Mutating an antibody Fv against a Methanomicrobiales RNA-binding protein

The target is an RNA-binding protein from Methanomicrobiales, possibly a single domain of it: MEKKKKMSDTAYHELKPTIWIGKHGVTDTIIDEIRLQVKTRDAIKIKWLSSIEINPQSIVKDSGTTLLQIRGRTMVIKKKENK

The starting Fv, numbered sequentially along each chain, is: VH: QVQLQESGPGLVAPSQSLSITCTVSGFSSTLPDVNWVRQPPGKGLEWLGMILSSGDTDYNSALKSRLSISKDNSKSQVFLKMNSLHTDDTARYYCARDNNGIMAYWGQGTTVTVSS VL: DIVLTQSPASLSASVGETVTITCRASGNVEEFLAWYQQKQGKSPQLLVYYISNLADGVPSRFSGSGSGTQYSLKINSLQPDDFGSYYCQHNYLTDTFGGGTKLEIK

Modelled complex:
Amino acid sequence: MEKKKKMSDTAYHELKPTIWIGKHGVTDTIIDEIRLQVKTRDAIKIKWLSSIEINPQSIVKDSGTTLLQIRGRTMVIKKKENK
Amino acid sequence: QVQLQESGPGLVAPSQSLSITCTVSGFSSTLPDVNWVRQPPGKGLEWLGMILSSGDTDYNSALKSRLSISKDNSKSQVFLKMNSLHTDDTARYYCARDNNGIMAYWGQGTTVTVSS
Amino acid sequence: DIVLTQSPASLSASVGETVTITCRASGNVEEFLAWYQQKQGKSPQLLVYYISNLADGVPSRFSGSGSGTQYSLKINSLQPDDFGSYYCQHNYLTDTFGGGTKLEIK
């Protein structure tokens, strides 16, 4: 069954970041916060410090989410669909 | 919701060591990241260091040689140790949960007086 | 290390006035800047995070702004409960608080 798409690439640009990844990188606390936020939101935007490296695929794997967009120092993700 | 409570010795003599315990509750899975912050009487806030849920630590570089932060996950406790105390170390000591680089939840703090 | 310089160190204002407190960073903190309120004898409380996001329960008369090295906290229409000390904080590379601003009733 096809997933209903509700958000365009333009809408992702306007989404306000709600998680910032700082000097300690992707911590267990950040992964837990991602899991919490995707329960109540269609999509979330994550921003990170320009001086750190992150792996978006590792984030979505560890948080159980789906990667929707990467742009600059931001990524947009949503809860992984199970059914 | 997360709650934190500090417990410390109150009065300590100069040159001795300080030990403060932060007891954390209201978290859903693992002990969260925790910061230590102090405030001398009538002065501002000074970050001392933190311990991540992973156990990794980060310290204020000016104090690093005297500080040690550790934890006991089974007791939901984080520990601050400071060696070679001076009267300048007299302050209210706080633990605070770190949430993405900010501190939304603070303990009430515990006052430590360093005096002969 | 990035140092935060708050100004003014203290100010007096009346209920109903609008005040602005500034925080200048010695380097770019990339929007990782928060504001805390501390009332006499109490623990600090998060007020604003990531420049302009209000923490839960914070009235809309508080607002944060800034970019790069210059940041401000504005309090519109001061209320009696707003008097106390205010601290900016960044966690870019190191965690650092500003020196604080004491807001007193006049």

All structures and binding changes here are computed predictions, not measurements.

Heavy-chain Leu52 in CDR-H2 rests against target His24, light-chain Thr94 in CDR-L3 grazes target Lys23, and heavy-chain Ser29 makes no lasting contact. Suppose someone swaps in heavy-chain S29D and L52E with light-chain T94R. Is that an upgrade on the starting design, our first parent?

Prediction: No, a downgrade. The mutant cannot be placed reliably on the target. Charging a hydrophobic contact or bringing arginine near a lysine could each hurt, but their effects are not separated.

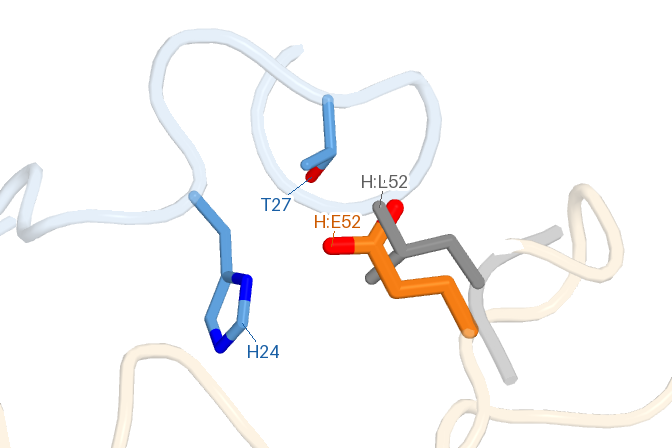
Heavy-chain L52E near target His24 and Thr27, with the old side chain gray, the new one orange and target residues blue. The close-ups each come from a single predicted structure, whose polar contacts are dashed; only those that persist from model to model count as bonds in the text.

Heavy-chain Asn100 in CDR-H3 touches target Ile30. Light-chain Glu30 in CDR-L1 lies against target Leu49 and hydrogen-bonds to target Ser50, while light-chain Asn53 skims target Lys16 and Trp20. What happens to affinity with heavy-chain N100Y plus light-chain E30V and N53M?

Prediction: Affinity holds roughly steady, and the parent stays. The Fv sits differently, however: heavy-chain Tyr100 meets target Ala11, Tyr12 and Gln69, light-chain Val30 meets target Gln57, and light-chain Met53 meets target Lys4. This tie therefore says little about the original site.

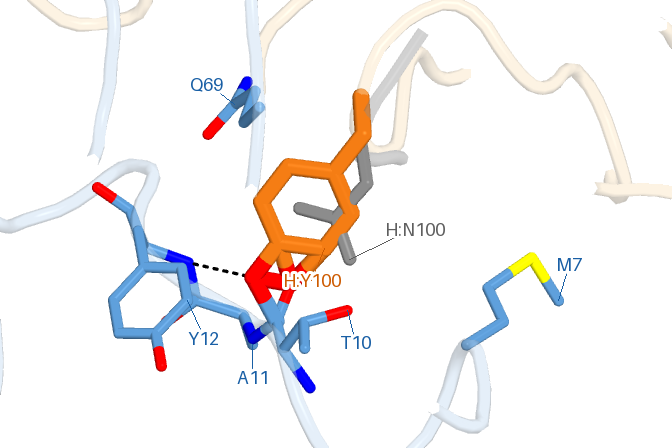
Heavy-chain N100Y near target Ala11, Tyr12 and Gln69, with the parent laid onto the mutant's pose.

Light-chain Tyr50 in CDR-L2 leans on target Trp20, and light-chain Leu93 hydrogen-bonds through its backbone to target Lys23. Would a mutant with light-chain Y50M and L93F be preferred over the parent?

Prediction: No, neither binds appreciably better, so the parent remains. Both contacts survive, probably because methionine can also cover a tryptophan ring and a backbone bond depends little on the side chain.

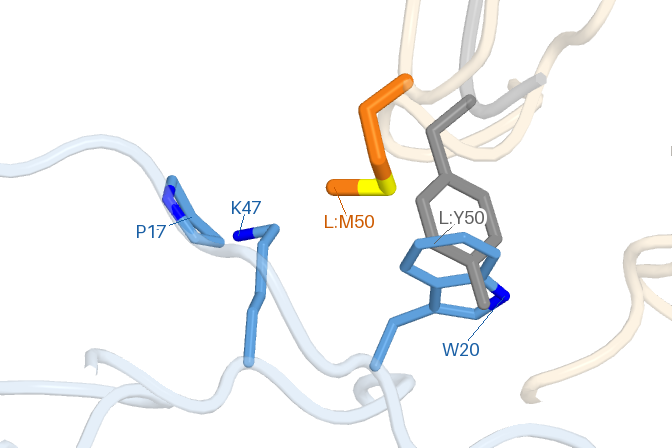
Light-chain Y50M near target Pro17, Trp20 and Lys47.

Heavy-chain Asn99 in CDR-H3 only brushes Thr29 and Glu33 on a target helix. Is binding worse or better with heavy-chain N99H?

Prediction: Better, and this mutant becomes the parent. The histidine presses against target Glu33 and hydrogen-bonds to it. Its ring probably carries a donor to a carboxylate that asparagine reaches poorly.

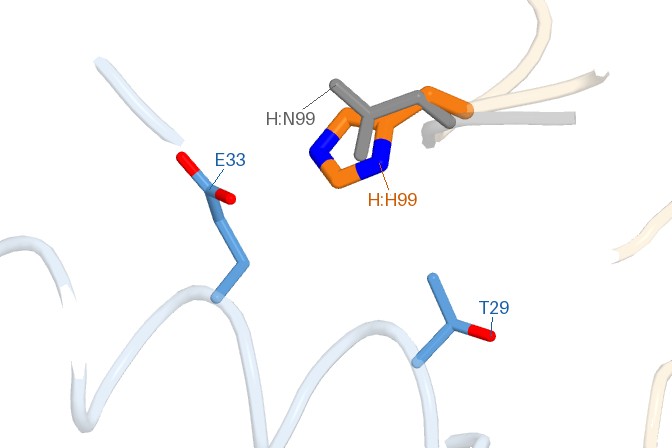
Heavy-chain N99H near target Thr29 and Glu33.

Heavy-chain Leu52 lies on target His24, heavy-chain Asn100 now skims target Ile19, Trp20 and Ile30, and light-chain Asp95 grazes target Lys23. Is a mutant with heavy-chain L52Y and N100L plus light-chain D95E better than the parent, worse or the same?

Prediction: Much worse, and it is set aside. No dependable binding arrangement emerges. Extra bulk or a lost polar group may be responsible, but no single replacement can be blamed.

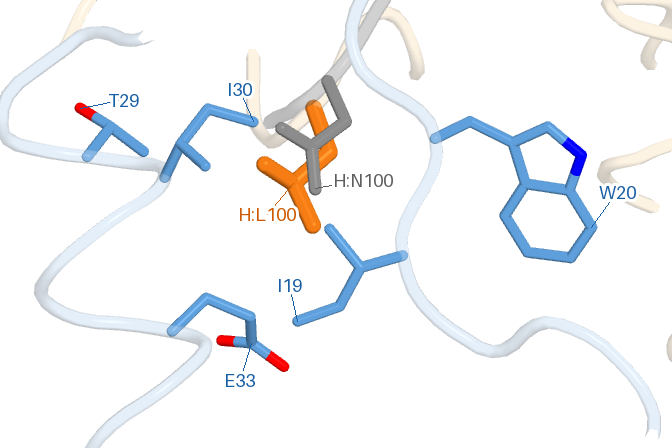
Heavy-chain N100L near target Ile19, Trp20, Thr29, Ile30 and Glu33.

Heavy-chain Asp33 in CDR-H1 hydrogen-bonds to Thr29 on the target helix. Can the heavy-chain D33Y mutant out-bind the parent?

Prediction: No, it falls far short. This replacement alone leaves the Fv without a convincing position on the target. A large aromatic ring probably cannot fit where a short carboxylate meets the threonine.

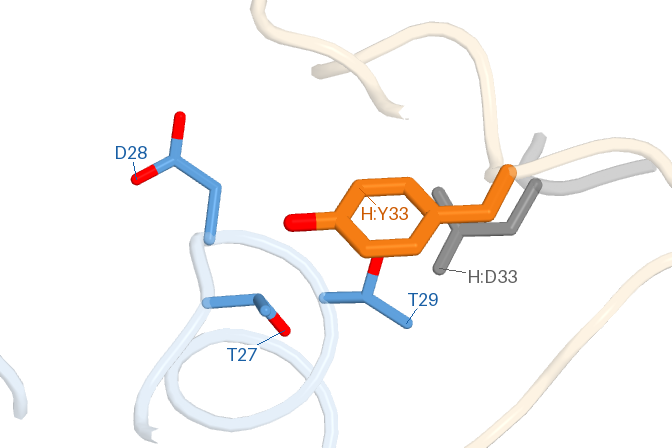
Heavy-chain D33Y near target Thr27, Asp28 and Thr29.

Light-chain Tyr49, a framework residue, lightly touches target Trp20, as light-chain Thr94 does target Lys23. Suppose we introduce light-chain Y49H and T94S. Is that an upgrade?

Prediction: No, more of a wash, and neither is kept. The histidine settles against target Trp20, while the serine stays marginal to target Lys23. Trading ring for ring and hydroxyl for hydroxyl seems to change little.

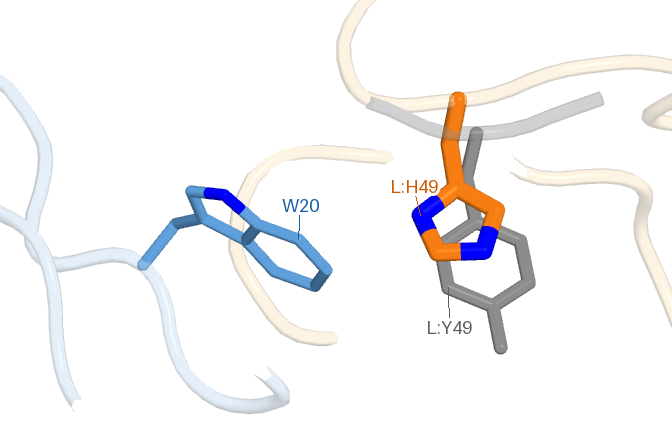
Light-chain Y49H beside target Trp20.

Light-chain Phe32 in CDR-L1 nestles among target Trp20, Ile21, Gly22, Trp48 and Leu49. Light-chain Tyr50 touches target Trp20, and light-chain Tyr92 touches target Leu49. What happens to affinity with light-chain F32H, Y50N and Y92H?

Prediction: Affinity falls sharply, so the parent stands. The complex cannot be modelled with confidence. Making these aromatic residues smaller and more polar all at once likely strips the cover from a hydrophobic patch on the target.

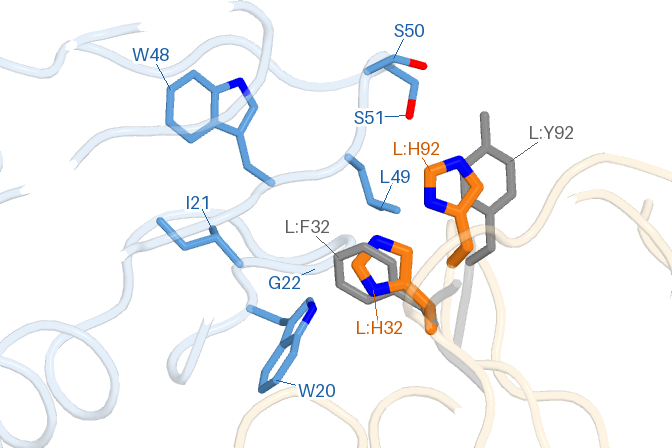
Light-chain F32H and Y92H near target Trp20, Trp48 and Leu49, with the mutant laid onto the parent's pose.

Light-chain Phe32 still occupies that patch, and light-chain Leu93 in CDR-L3 skirts target Lys23, Leu49 and Ser51. Would a mutant with light-chain F32Y and L93D be preferred over the parent?

Prediction: Yes, it binds far better and becomes the parent. The tyrosine keeps most of the packing and adds hydrogen bonds to the backbone of target Ile21, Lys47 and Leu49. The aspartate only grazes target Lys23, though its charge is complementary. A hydroxyl satisfying backbone groups is a plausible source of the gain, but neither replacement is tested alone.

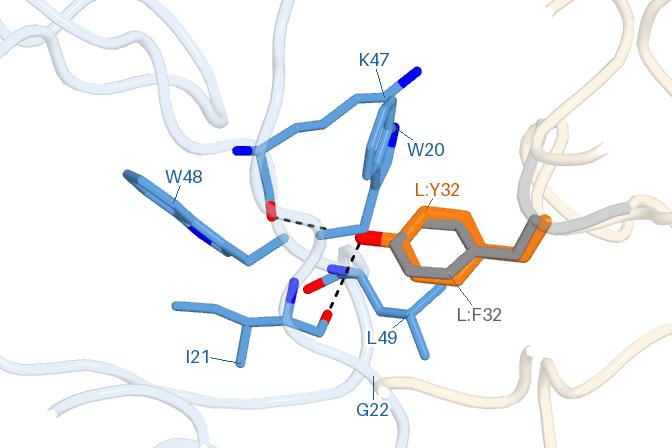
Light-chain F32Y among target Trp20, Ile21, Gly22, Lys47, Trp48 and Leu49.

Heavy-chain Thr30 in CDR-H1 makes no regular contact, while light-chain Tyr50 rests on target Trp20. Is binding worse or better with heavy-chain T30S and light-chain Y50W?

Prediction: Worse, so the parent is retained. The serine stays clear of the target. The tryptophan spreads over target Thr18, Ile19 and Trp20, and light-chain Glu31 gains contact with target Trp20. However, light-chain Tyr49 loses its contact there, and heavy-chain Asn100 loses its hydrogen bond to that residue's backbone. The larger ring may displace its neighbors.

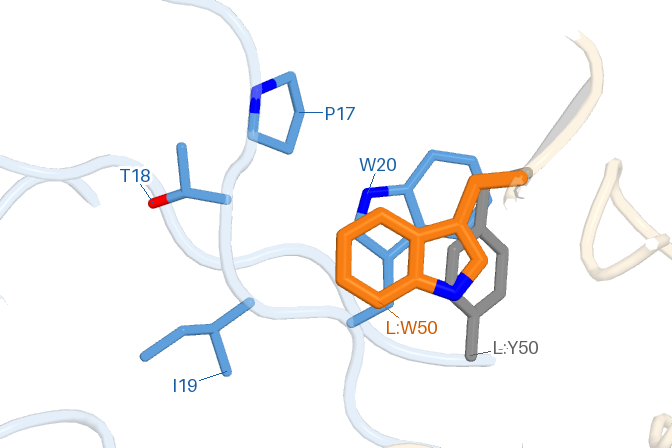
Light-chain Y50W near target Pro17, Thr18, Ile19 and Trp20.

Heavy-chain Asp33 sits against target Thr29 and hydrogen-bonds to it. Light-chain Asn53 skims target Trp20, and light-chain Thr94 skims target Lys23. How does a mutant with heavy-chain D33E plus light-chain N53P and T94L compare with the parent?

Prediction: It is much worse and is dropped. The glutamate keeps the hydrogen bond without the close fit, the proline makes no lasting contact, and the leucine stays peripheral. Light-chain Asp93 gains a backbone bond to target Lys23, but light-chain Asp95 loses its salt bridge there, and heavy-chain Asp58 no longer lies against target His24. A longer acid or a rigid proline might shift the interface.

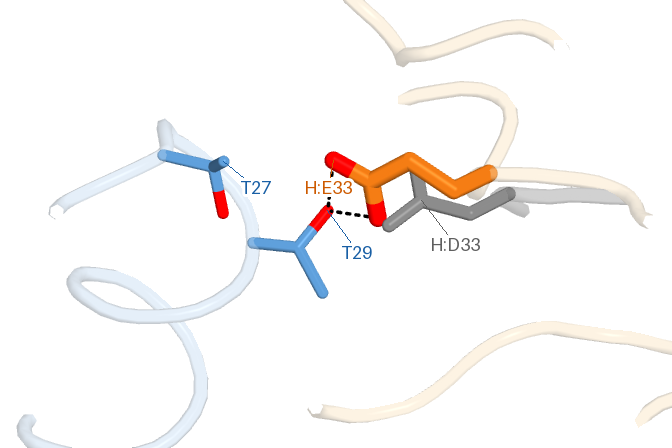
Heavy-chain D33E near target Thr27 and Thr29.

Light-chain Tyr50 covers part of Trp20 on a target strand. Can light-chain Y50W, on its own, out-bind the parent?

Prediction: No, it falls short. The tryptophan again reaches target Thr18, Ile19 and Trp20, and light-chain Glu31 again meets target Trp20. Light-chain Tyr49 loses that partner, and light-chain Tyr32 loses its bond to the backbone of target Lys47. In this parent, the wider ring seems to cost its neighbors more than it adds.

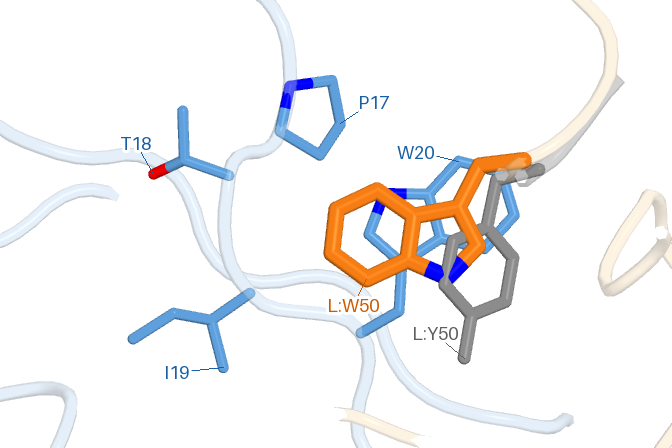
Light-chain Y50W beside target Thr18, Ile19 and Trp20.

Light-chain Thr94 lies at the fringe of Lys23 on a target loop. Suppose someone swaps in light-chain T94S alone. Is that an upgrade?

Prediction: No, it is about even, and the parent is unchanged. Serine makes the same glancing contact, suggesting that the threonine's methyl group contributes little.

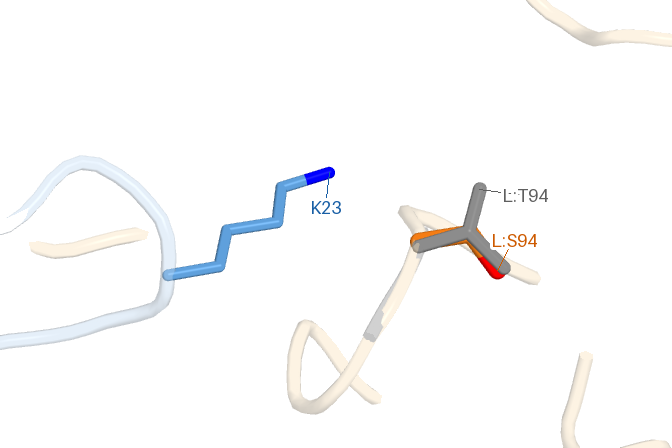
Light-chain T94S near target Lys23.

Heavy-chain Ser53 in CDR-H2 brushes target Thr29. Light-chain Tyr32 fills the hydrophobic patch and bonds to the target backbone, and light-chain Tyr92 leans on target Leu49. What happens to affinity with heavy-chain S53G plus light-chain Y32W and Y92F?

Prediction: Affinity drops steeply, and the parent stays. The glycine loses touch with the target, while the phenylalanine still meets target Leu49. The tryptophan contacts target Trp20, Ile21 and Gly22 but gives up target Trp48, Leu49 and the backbone bonds. Light-chain Tyr49 and Asp95 also lose contacts, despite gains by heavy-chain His99 and light-chain Tyr50. The missing tyrosine hydroxyl at light-chain position 32 is a likely contributor, though it is not isolated.

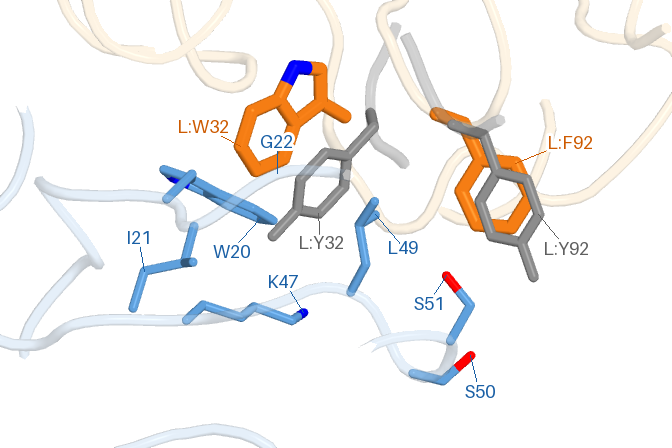
Light-chain Y32W and Y92F near target Trp20, Ile21, Gly22, Lys47 and Leu49.

Heavy-chain Asp58 in CDR-H2 forms a salt bridge with target Lys23 and both touches and hydrogen-bonds to target His24. Light-chain Tyr50 rests on target Trp20. Would a mutant with heavy-chain D58E and light-chain Y50W be preferred?

Prediction: No, the parent binds far better. The mutant finds no trustworthy placement. Since light-chain Y50W alone costs less, lengthening the acid probably adds harm, perhaps by misaligning it with its partners.

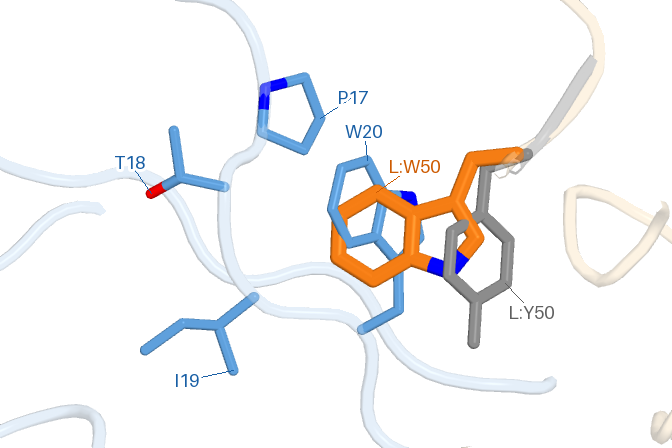
Light-chain Y50W near target Thr18, Ile19 and Trp20, with the mutant laid onto the parent's pose.

Heavy-chain Thr30, heavy-chain Gly101 in CDR-H3 and light-chain Ser52 in CDR-L2 all lack regular contact with the target. Is binding worse or better with heavy-chain T30S and G101T plus light-chain S52D?

Prediction: Better, and all three pass into the new parent. The aspartate forms a salt bridge with target Lys16, the threonine lightly touches target Trp20, Gly22 and Ile30, and the serine remains out of contact. The added charge pair and a little space filling may both help, but their shares are unknown.

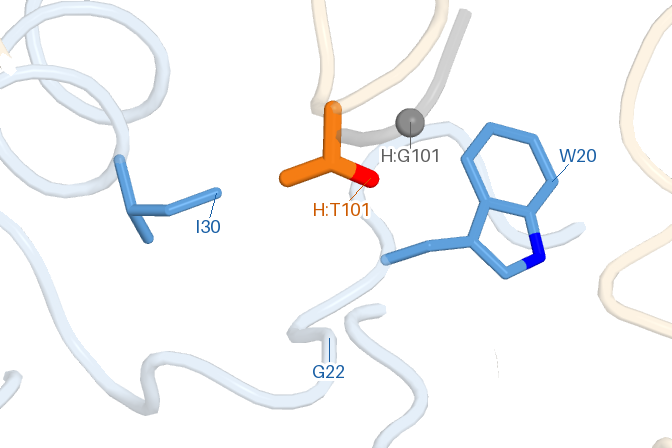
Heavy-chain G101T near target Trp20, Gly22 and Ile30.

In this parent, light-chain Tyr50 still lies on target Trp20 and light-chain Thr94 still grazes target Lys23. Is a mutant with light-chain Y50W and T94S better, worse or the same?

Prediction: About the same, so neither is adopted. The tryptophan covers target Thr18 and Trp20, and the serine remains marginal. Heavy-chain Thr101 and light-chain Glu31 close in on target Trp20, and heavy-chain His99 on target Glu33. This time no neighboring contact is lost, so the cost of the bigger ring appears to depend on its surroundings.

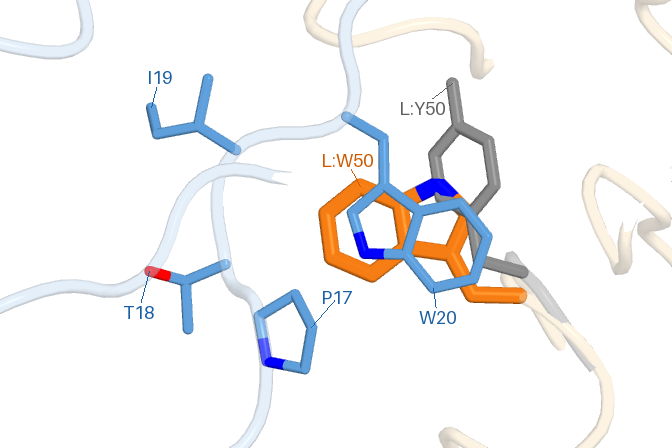
Light-chain Y50W alongside target Pro17, Thr18, Ile19 and Trp20.

Heavy-chain Asp33 continues to touch and hydrogen-bond to target Thr29. Can the heavy-chain D33S mutant out-bind the parent?

Prediction: No, it falls short, and the parent is kept. Serine makes no lasting contact. Heavy-chain Asp58 also slips off the face of target His24, and heavy-chain Asn100 loses its bond to the backbone of target Thr18. Serine is probably too short and tyrosine too bulky, suggesting that aspartate's exact reach steadies this side of the interface.

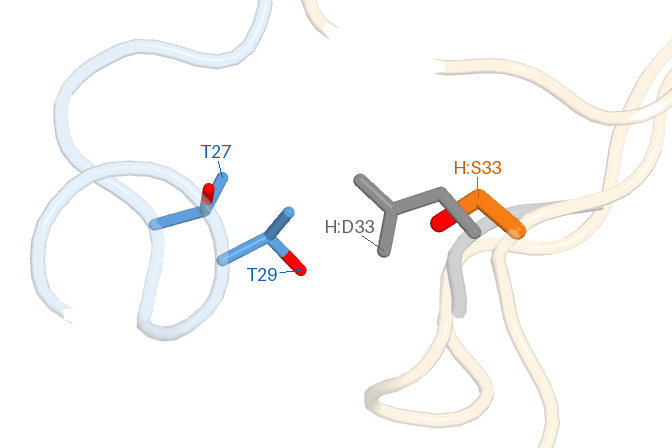
Heavy-chain D33S near target Thr27 and Thr29.

The best design carries heavy-chain T30S, N99H and G101T with light-chain F32Y, S52D and L93D. Its interface is modelled confidently, and it is predicted to bind far better than the start: VH: QVQLQESGPGLVAPSQSLSITCTVSGFSSSLPDVNWVRQPPGKGLEWLGMILSSGDTDYNSALKSRLSISKDNSKSQVFLKMNSLHTDDTARYYCARDHNTIMAYWGQGTTVTVSS VL: DIVLTQSPASLSASVGETVTITCRASGNVEEYLAWYQQKQGKSPQLLVYYIDNLADGVPSRFSGSGSGTQYSLKINSLQPDDFGSYYCQHNYDTDTFGGGTKLEIK

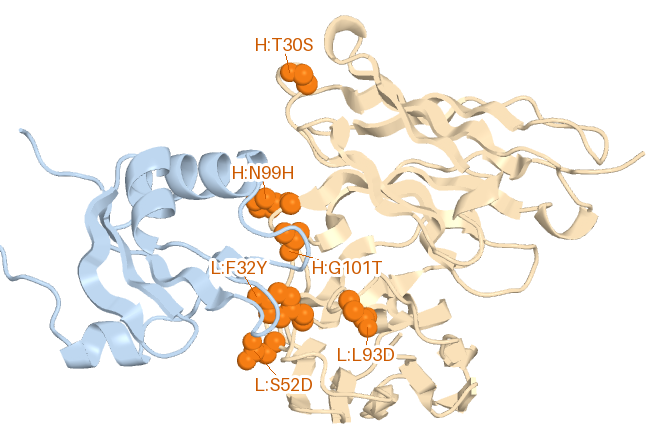
The final complex, with the target pale blue, the binder pale orange and side chains that differ from the start shown as orange spheres.

Against this target, the predictions favor aromatic cover for the patch around its Trp20, Ile21, Trp48 and Leu49. Tyrosine at light-chain position 32 supplies both packing and backbone hydrogen bonds, flanked by light-chain Tyr49, Tyr50 and Tyr92. Heavy-chain Asn100 adds bonds to the backbone of target Thr18 and Trp20.

Around that patch, the favored design meets positive charges with acids. Light-chain Glu30, Glu31 and Asp52 pair with target Arg73, Lys47 and Lys16, respectively, while heavy-chain Asp58 and light-chain Asp95 share target Lys23. Target His24 rests against heavy-chain Met50 and Leu52. On the target helix, the predictions favor a short acid, heavy-chain Asp33, facing Thr29 and a ring donor, heavy-chain His99, facing Glu33.

They disfavor resizing heavy-chain Asp33 or making the light-chain aromatic cluster smaller and more polar. On the weaker evidence of combined replacements, they also caution against changing heavy-chain Leu52, lengthening heavy-chain Asp58 or enlarging light-chain Tyr32. Tryptophan at light-chain position 50 touches more of the target but never improves predicted binding.